User: The target is a response regulator transcription factor from Pseudomonadota.

Target sequence: MAGPILHIAIVDDDASVRRALARLLVAFDIEAKTFATGAEFLESLSHGPPDCLMLDVHMPGMTGLEVQLSLAESGIHLPVIIITAHDEPKAIGQTLKAGAMACLSKPLDEMVLLETIHSAFGRGPRPPSQVRG

Starting minibinder: MSLEELIRIMRENGASVIVNRFPGAVLLVVSFEGKPDWNFEVFLAEEVVFANVTPGGRTRTLDYDPEDLERALESIAREFKKLVEAVNQ

Co-folded model of the target and the binder:
């Protein structure tokens, strides 16, 4: 029994990352919306929150942690998956303690991303049939 | 106890374990098939070791001493086993 289509927001200052992630999610029937900054994402919430946020930690201006804190201040509780390339362990730890459900390193592994979404929702995208192992 | 031994214990007890390695840190994302409100996260770094335990929807953070990693991992394994017992009830 599939629920409604998942809507995932992607916040990352790198346009090539935004495009790659959006294509990946759409290939698995997940609706993706991308934002170049945390501020743009936060402004978008007036139109309703997504089901999940994929959030870069290290961005100019507003950091990923600052986005997380702003969500908490606004009383918005949504699953956050942190994506990172170069962040230090303390920063990663802070996002996890702030409530992020997972942290994934760039470049993202397709199977790890799908497994992470599946574990979070129990009804994640229907991945292609595969023989594991 | 080693990290590899902890991961083995988790998988032997029916958990899915995603291992994410970063420069200077390791994150274990631990879940149970079909039970999204039941999860366990372990974060290991040189100066920070903690677990996030979510037994049916509300997360508790448990901090451990990074200078005694073997003992920290033993304590984490004990908390994981408590979660396994709870999730199977």
């Amino acid at each position: 029994m599939a629920g409604p289509i998942l809507h995932i927001a992607i916040v990352d200052d790198d346009a090539s990352v935004r495009r790659a992630l959006a294509r990946l999610l759409v290939a698995f029937d997940i609706e993706a919306k991308t934002f170049a900054t945390g501020a743009e994402f936060l402004e978008s919430l007036s139109h309703g929150p997504p089901d999940c946020l994929m959030l870069d930690v290290h961005m100019p201006g507003m950091t990923g942690l600052e986005v997380q804190l702003s969500l908490a201040e606004s009383g918005i509780h949504l699953p956050v998956i942190i994506i990172t390339a170069h962040d230090e362990p303390k920063a990663i730890g802070q996002t996890l303690k702030a409530g992020a459900m997972a942290c994934l390193s760039k470049p993202l592994d397709e199977m790890v991303l799908l497994e992470t979404i599946h574990s979070a929702f129990g009804r994640g995208p229907r991945p292609p049939s595969q023989v594991r192992g | 106890m080693s990290l590899e031994e902890l991961i083995r214990i988790m998988r032997e007890n029916g958990a899915s374990v995603i291992v994410n390695r970063f420069p200077g840190a390791v994150l274990l994302v631990v879940s149970f098939e079909g039970k999204p409100d039941w999860n366990f996260e372990v974060f290991l770094a040189e100066e920070v070791v903690f677990a996030n335990v979510t037994p049916g929807g509300r997360t508790r953070t448990l901090d451990y001493d990074p200078e005694d990693l073997e003992r920290a991992l033993e304590s984490i394994a004990r908390e994981f086993k408590k979660l396994v017992e709870a999730v199977n009830q």

Advisor: All structures and binding effects discussed here are computed, not measured.

User: What happens with binder asparagine 20 to isoleucine and valine 26 to threonine?

Advisor: Asn20 hydrogen-bonds to the target's Cys103 backbone, while Val26 has no steady contact. The pair is predicted to be neutral, so the starting design remains the baseline. Ile20 rests against target Leu104 and Val112, and binder Ser31 meets target Ser119. Nonpolar packing may offset the lost bond.

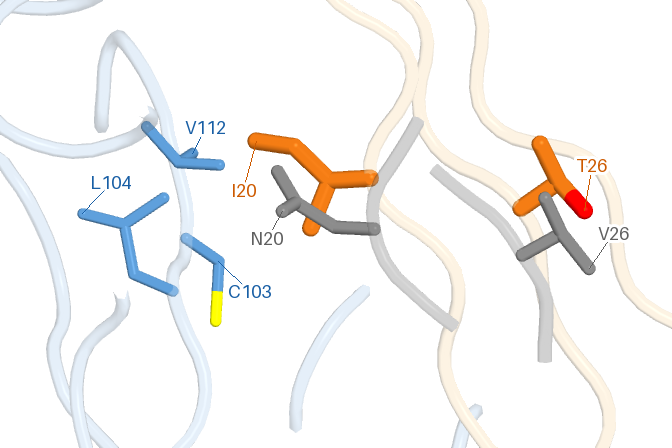
Asparagine 20 (gray) to isoleucine (orange), with target Cys103, Leu104 and Val112 in blue. These views use one predicted model apiece and draw its polar contacts as dashes; the text goes by what most predictions agree on, which may be fewer bonds.

User: And valine 29 to alanine with glutamate 33 to aspartate?

Advisor: Val29 touches target Ala102; Glu33, in a loop, has no regular partner. Predicted affinity falls. Neither new residue holds a contact, so alanine may be too short, though the two effects are not separated.

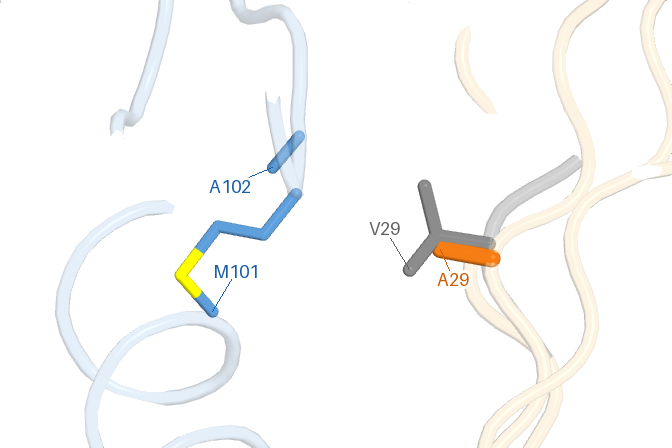
Valine 29 to alanine, beside target Met101 and Ala102.

User: What about arginine 21 to lysine with alanine 25 to valine?

Advisor: Arg21 makes no lasting contact, and Ala25 sits against target Pro89. Predicted affinity drops sharply. No reliable bound arrangement emerges, and this design alone cannot show which substitution is responsible.

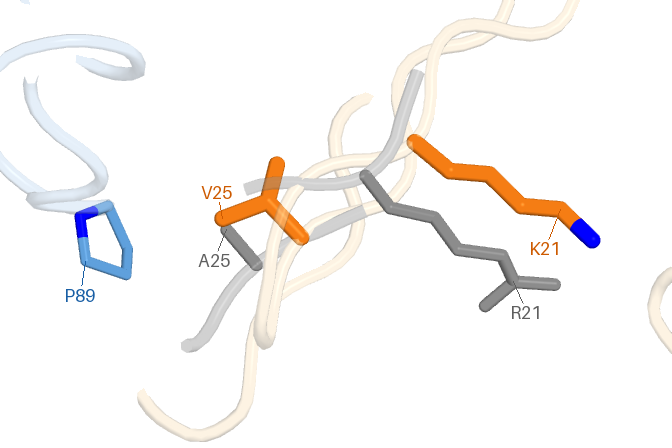
Alanine 25 to valine and arginine 21 to lysine, with target Pro89.

User: And alanine 25 to valine alone, against target Pro89?

Advisor: It comes out far behind in the prediction, again without a dependable complex. Valine is enough to cause the loss, probably because its branched side chain crowds the proline.

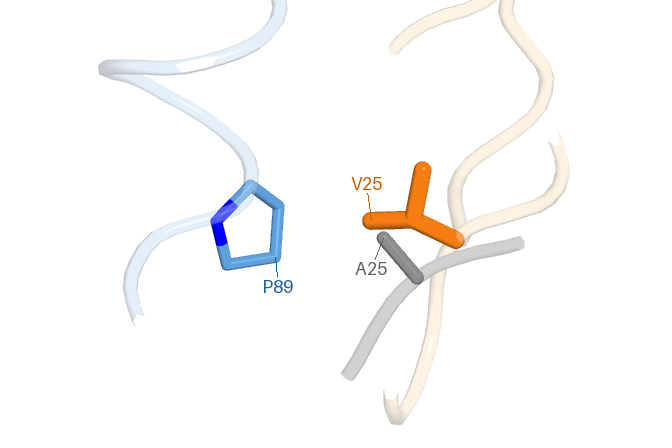
Alanine 25 to valine, beside target Pro89.

User: What does phenylalanine 22 to tyrosine do?

Advisor: Phe22 lies against target Ile92, Cys103 and Ser105. The substitution is predicted to be strongly deleterious. The binder's placement becomes uncertain, perhaps because the site cannot accommodate an added hydroxyl.

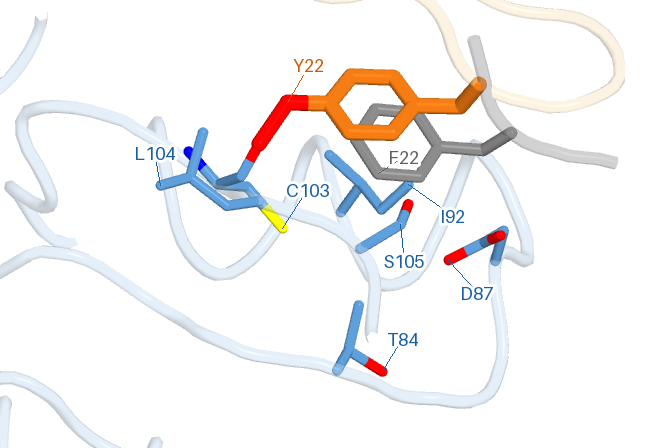
Phenylalanine 22 to tyrosine, among target Ile92, Cys103 and Ser105.

User: How about glutamate 41 to aspartate?

Advisor: Glu41, on the third strand, leans on target Met101. Predicted affinity decreases greatly. Asp41 instead forms salt bridges with target Arg123 and Arg126, and other contacts shift, with binder Thr61 leaving target Lys97. The new charge pairs apparently cannot replace the lost packing.

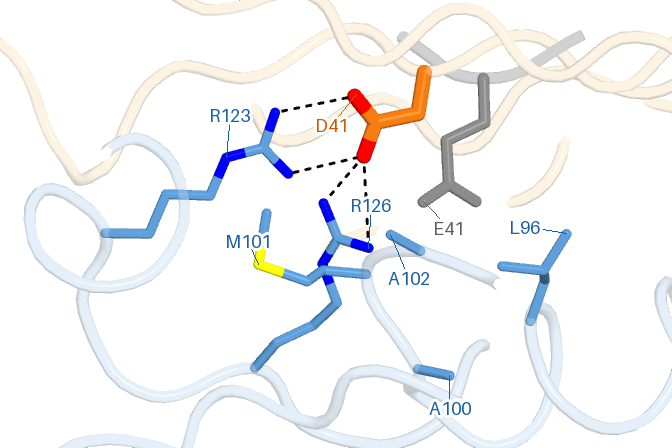
Glutamate 41 to aspartate, with target Met101, Arg123 and Arg126.

User: And phenylalanine 22 to histidine, where the ring meets target Ile92, Cys103 and Ser105?

Advisor: Predicted affinity falls steeply, and no convincing complex forms. Histidine and tyrosine are both more polar than phenylalanine, suggesting that this patch prefers a fully nonpolar ring.

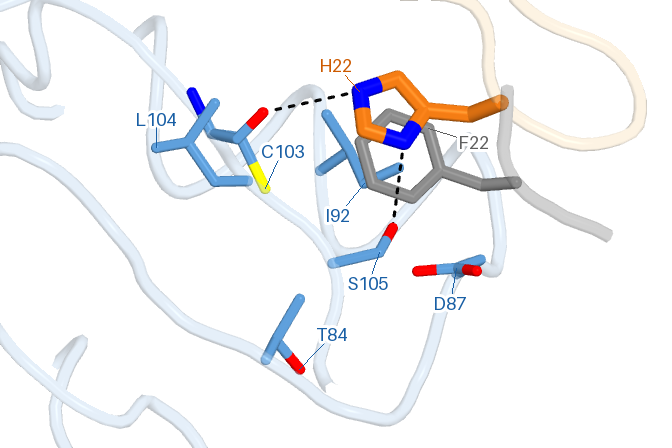
Phenylalanine 22 to histidine, among target Ile92, Cys103 and Ser105.

User: What about aspartate 63 to glutamate?

Advisor: Asp63 forms a salt bridge with target Lys97. This design comes out behind in the prediction. Glu63 keeps the bridge, so the contacts do not explain the loss.

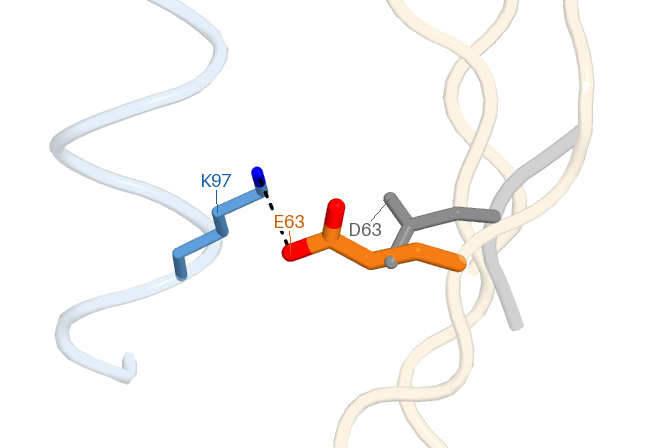
Aspartate 63 to glutamate, beside target Lys97.

User: And glutamate 47 to alanine?

Advisor: Glu47 reaches from a loop to pair with target Lys90. Predicted affinity decreases. Ala47 has no steady partner, making the missing salt bridge the likely cause.

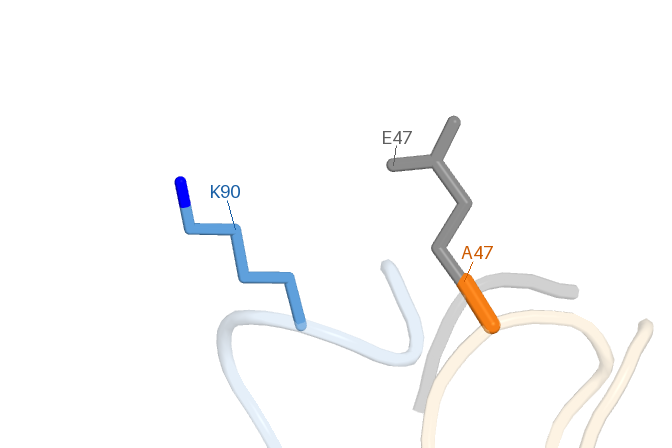
Glutamate 47 to alanine, beside target Lys90.

User: What of alanine 25 to glutamate with glutamate 41 to isoleucine?

Advisor: The original residues touch target Pro89 and Met101, respectively. The pair is predicted to be highly deleterious, leaving no trustworthy pose. Crowding at position 25 would fit the valine result, but Ile41 may also contribute.

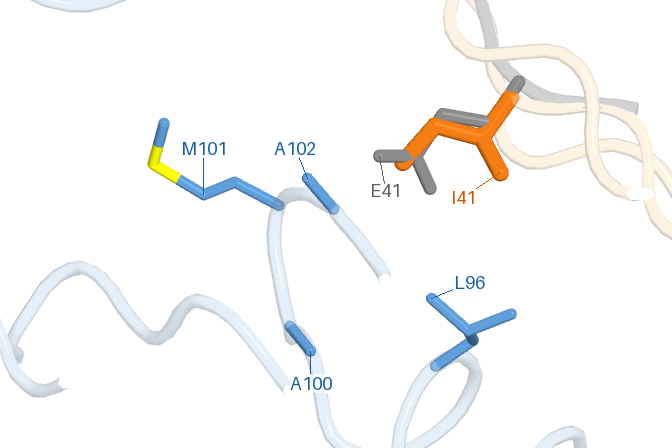
Glutamate 41 to isoleucine, near target Ala100 and Met101.

User: How does asparagine 20 to valine fare, given the hydrogen bond to target Cys103?

Advisor: Predicted affinity falls. Val20 gives up that bond and touches target Leu104. Being smaller than isoleucine, it may bury too little surface to compensate.

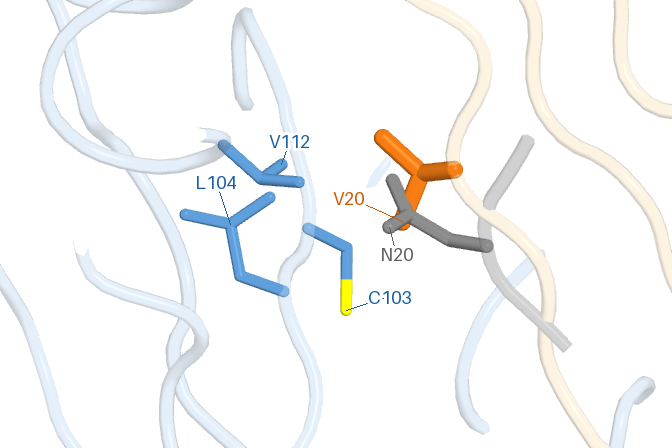
Asparagine 20 to valine, with target Cys103, Leu104 and Val112.

User: What about serine 16 to tyrosine with glutamate 41 to glutamine?

Advisor: Ser16 has no steady contact, while Glu41 rests on target Met101. Predicted affinity rises sharply, and this design becomes the baseline. Tyr16 hydrogen-bonds to target Glu115 and packs against it and Gln130, which binder Arg11 also reaches. Gln41 hydrogen-bonds to the target backbone at Ala100 and Met101. An amide can donate hydrogen bonds to backbone carbonyls, which a charged carboxylate cannot. That may help, but neither substitution can be credited alone.

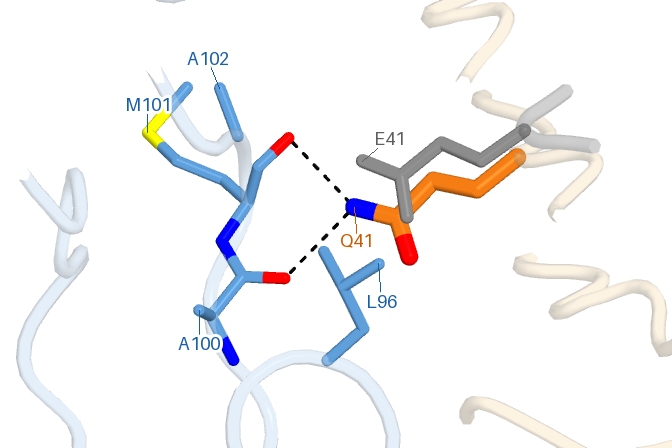
Glutamate 41 to glutamine, near target Ala100 and Met101.

User: On that baseline, what does asparagine 39 to arginine do?

Advisor: Asn39 has no consistent target partner. Predicted affinity increases, so Arg39 joins Tyr16 and Gln41 in the baseline. It lies against target Met101, suggesting that its long side chain adds useful packing. Binder Ser31 and Pro36 gain contacts with target Ser119 and Phe121, while the packing on target Gln130 and the bond to Ala100 fade.

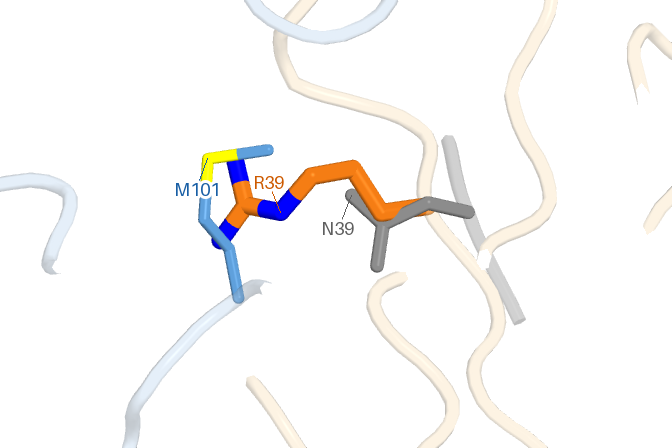
Asparagine 39 to arginine, beside target Met101.

User: And valine 48 to leucine with lysine 81 to leucine?

Advisor: Neither original residue steadily engages the target. Predicted affinity is essentially unchanged, and the baseline stays. Leu48 only grazes target Pro89, Gly93 and Lys97, and Leu81 finds no partner, so they probably add little to the interface.

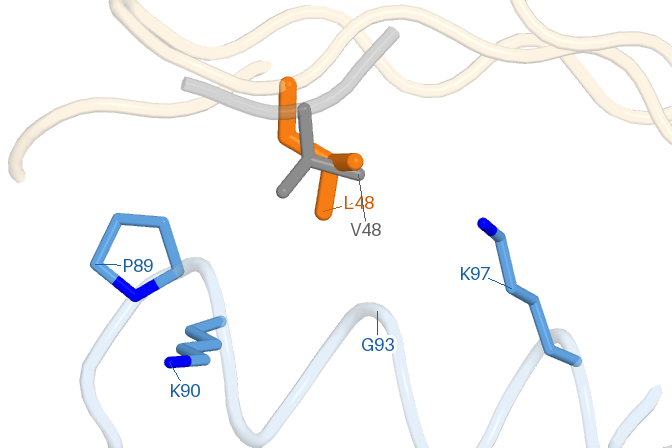
Valine 48 to leucine, near target Pro89, Gly93 and Lys97.

User: What about asparagine 20 to isoleucine by itself?

Advisor: Asn20 still bonds to the target's Cys103 backbone. The substitution is predicted to be neutral and is not kept. Ile20 and binder Phe22 both meet target Leu104, again suggesting an even trade of hydrogen bonding for packing.

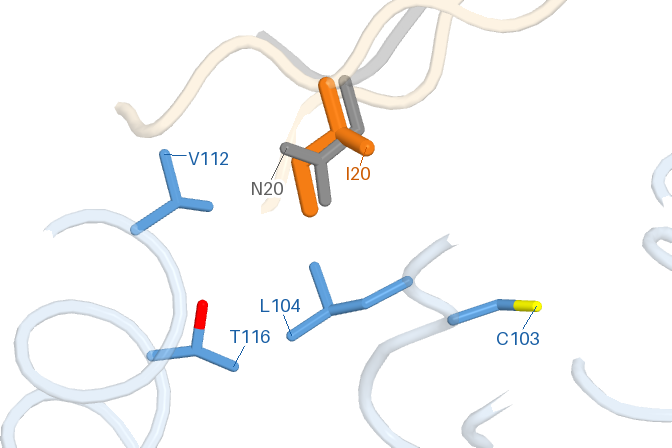
Asparagine 20 to isoleucine, with target Cys103 and Leu104.

User: How about tyrosine 16 to histidine with arginine 39 to proline?

Advisor: In this baseline Tyr16 only brushes target Glu115 and Gln130, and Arg39 contacts target Met101. The design comes out behind in the prediction. His16 hydrogen-bonds to Glu115, but Pro39 loses Met101, and binder Ile18 and Ser31 lose target Thr116 and Ser119. Proline lacks the backbone NH used in strand pairing, making it the likelier cause, though it is not tested alone.

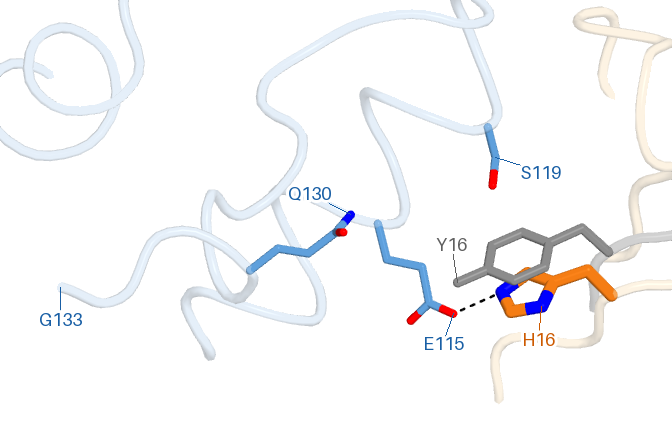
Tyrosine 16 to histidine, near target Glu115 and Gln130.

User: And asparagine 20 to isoleucine with glutamate 79 to glutamine?

Advisor: Asn20 bonds to target Cys103; Glu79, on a helix, has no lasting contact. Predicted affinity holds level, leaving the baseline in place. Ile20 again meets target Leu104, and Gln79 seems uninvolved.

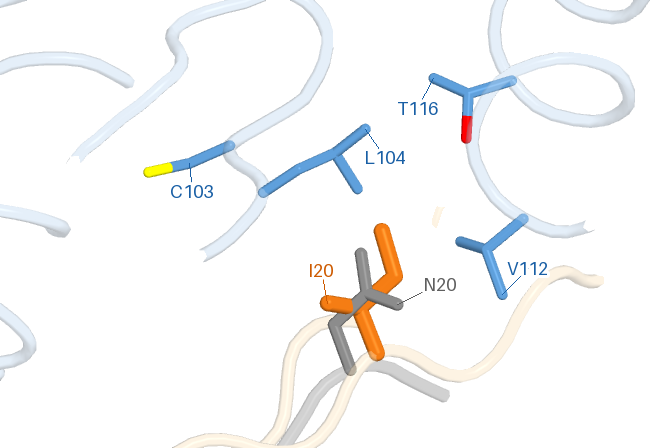
Asparagine 20 to isoleucine, near target Cys103, Leu104 and Thr116.

User: What about tyrosine 16 to histidine with asparagine 20 to isoleucine?

Advisor: Tyr16 skims target Glu115 and Gln130, and Asn20 bonds to target Cys103. The pair is predicted to be neutral and is not adopted. His16 has no steady contact, while Ile20 touches target Cys103, Leu104 and Val112. Histidine's tolerance here points further toward proline as the earlier problem.

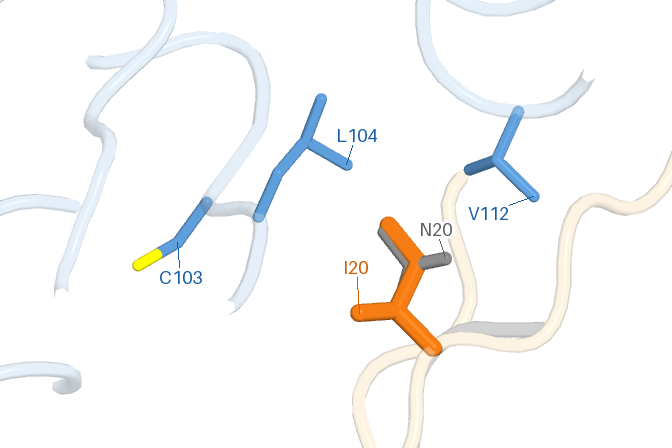
Asparagine 20 to isoleucine, among target Cys103, Leu104 and Val112.

User: And tyrosine 16 to phenylalanine with glutamine 41 to asparagine?

Advisor: Tyr16 lightly touches target Glu115 and Gln130; Gln41 both packs against target Met101 and bonds to its backbone. Predicted affinity decreases sharply. Phe16 just grazes target Ser119, and Asn41 keeps the bond but loses the packing. As with aspartate, a shorter side chain at 41 may be responsible, although Phe16 cannot be excluded.

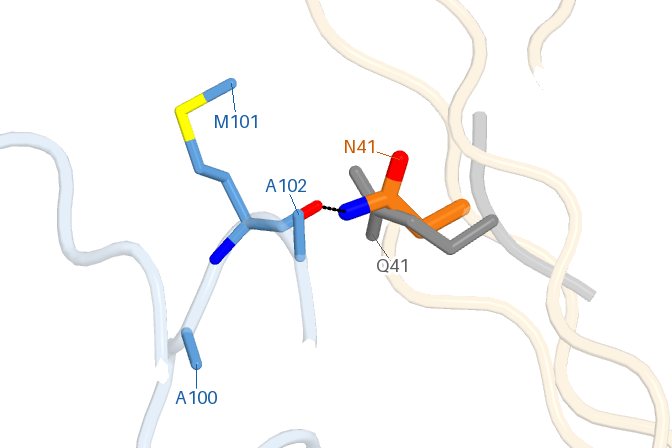
Glutamine 41 to asparagine, with target Ala100, Met101 and Ala102.

User: Which design is best overall?

Advisor: The one combining serine 16 to tyrosine, asparagine 39 to arginine and glutamate 41 to glutamine. Its predicted affinity is far above the starting design's, and its interface is modelled with confidence.

Final sequence: MSLEELIRIMRENGAYVIVNRFPGAVLLVVSFEGKPDWRFQVFLAEEVVFANVTPGGRTRTLDYDPEDLERALESIAREFKKLVEAVNQ

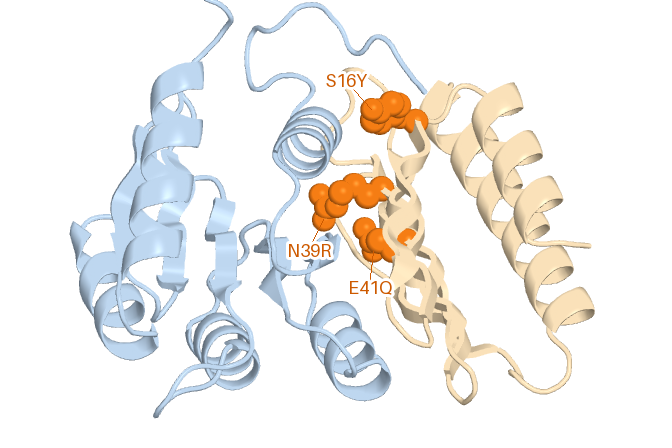
The final complex, with the target pale blue, the binder pale orange and the substituted side chains as orange spheres.

User: What does this target want from a binder?

Advisor: The predictions favor a sheet with a nonpolar face. Binder Phe22, Leu27, Val29, Phe43 and Phe50 cover the target surface around Ile92, Leu96, Ala102 and Cys103, and a small Ala25 fits against target Pro89. Beside target Met101, they favor long side chains: glutamine at 41, which both packs and hydrogen-bonds, and arginine at 39.

Among the polar contacts, aspartate is preferred at 63, opposite target Lys97. Glutamate is preferred over alanine at 47, although its salt bridge is not a steady feature of the final complex. Position 20 accepts asparagine or isoleucine, and 16 appears to accept tyrosine or histidine.

The predictions disfavor polar rings at 22, extra bulk at 25, valine at 20 and shorter side chains at 41. Alanine at 29 and proline at 39 also look best avoided, though that evidence comes only from paired substitutions.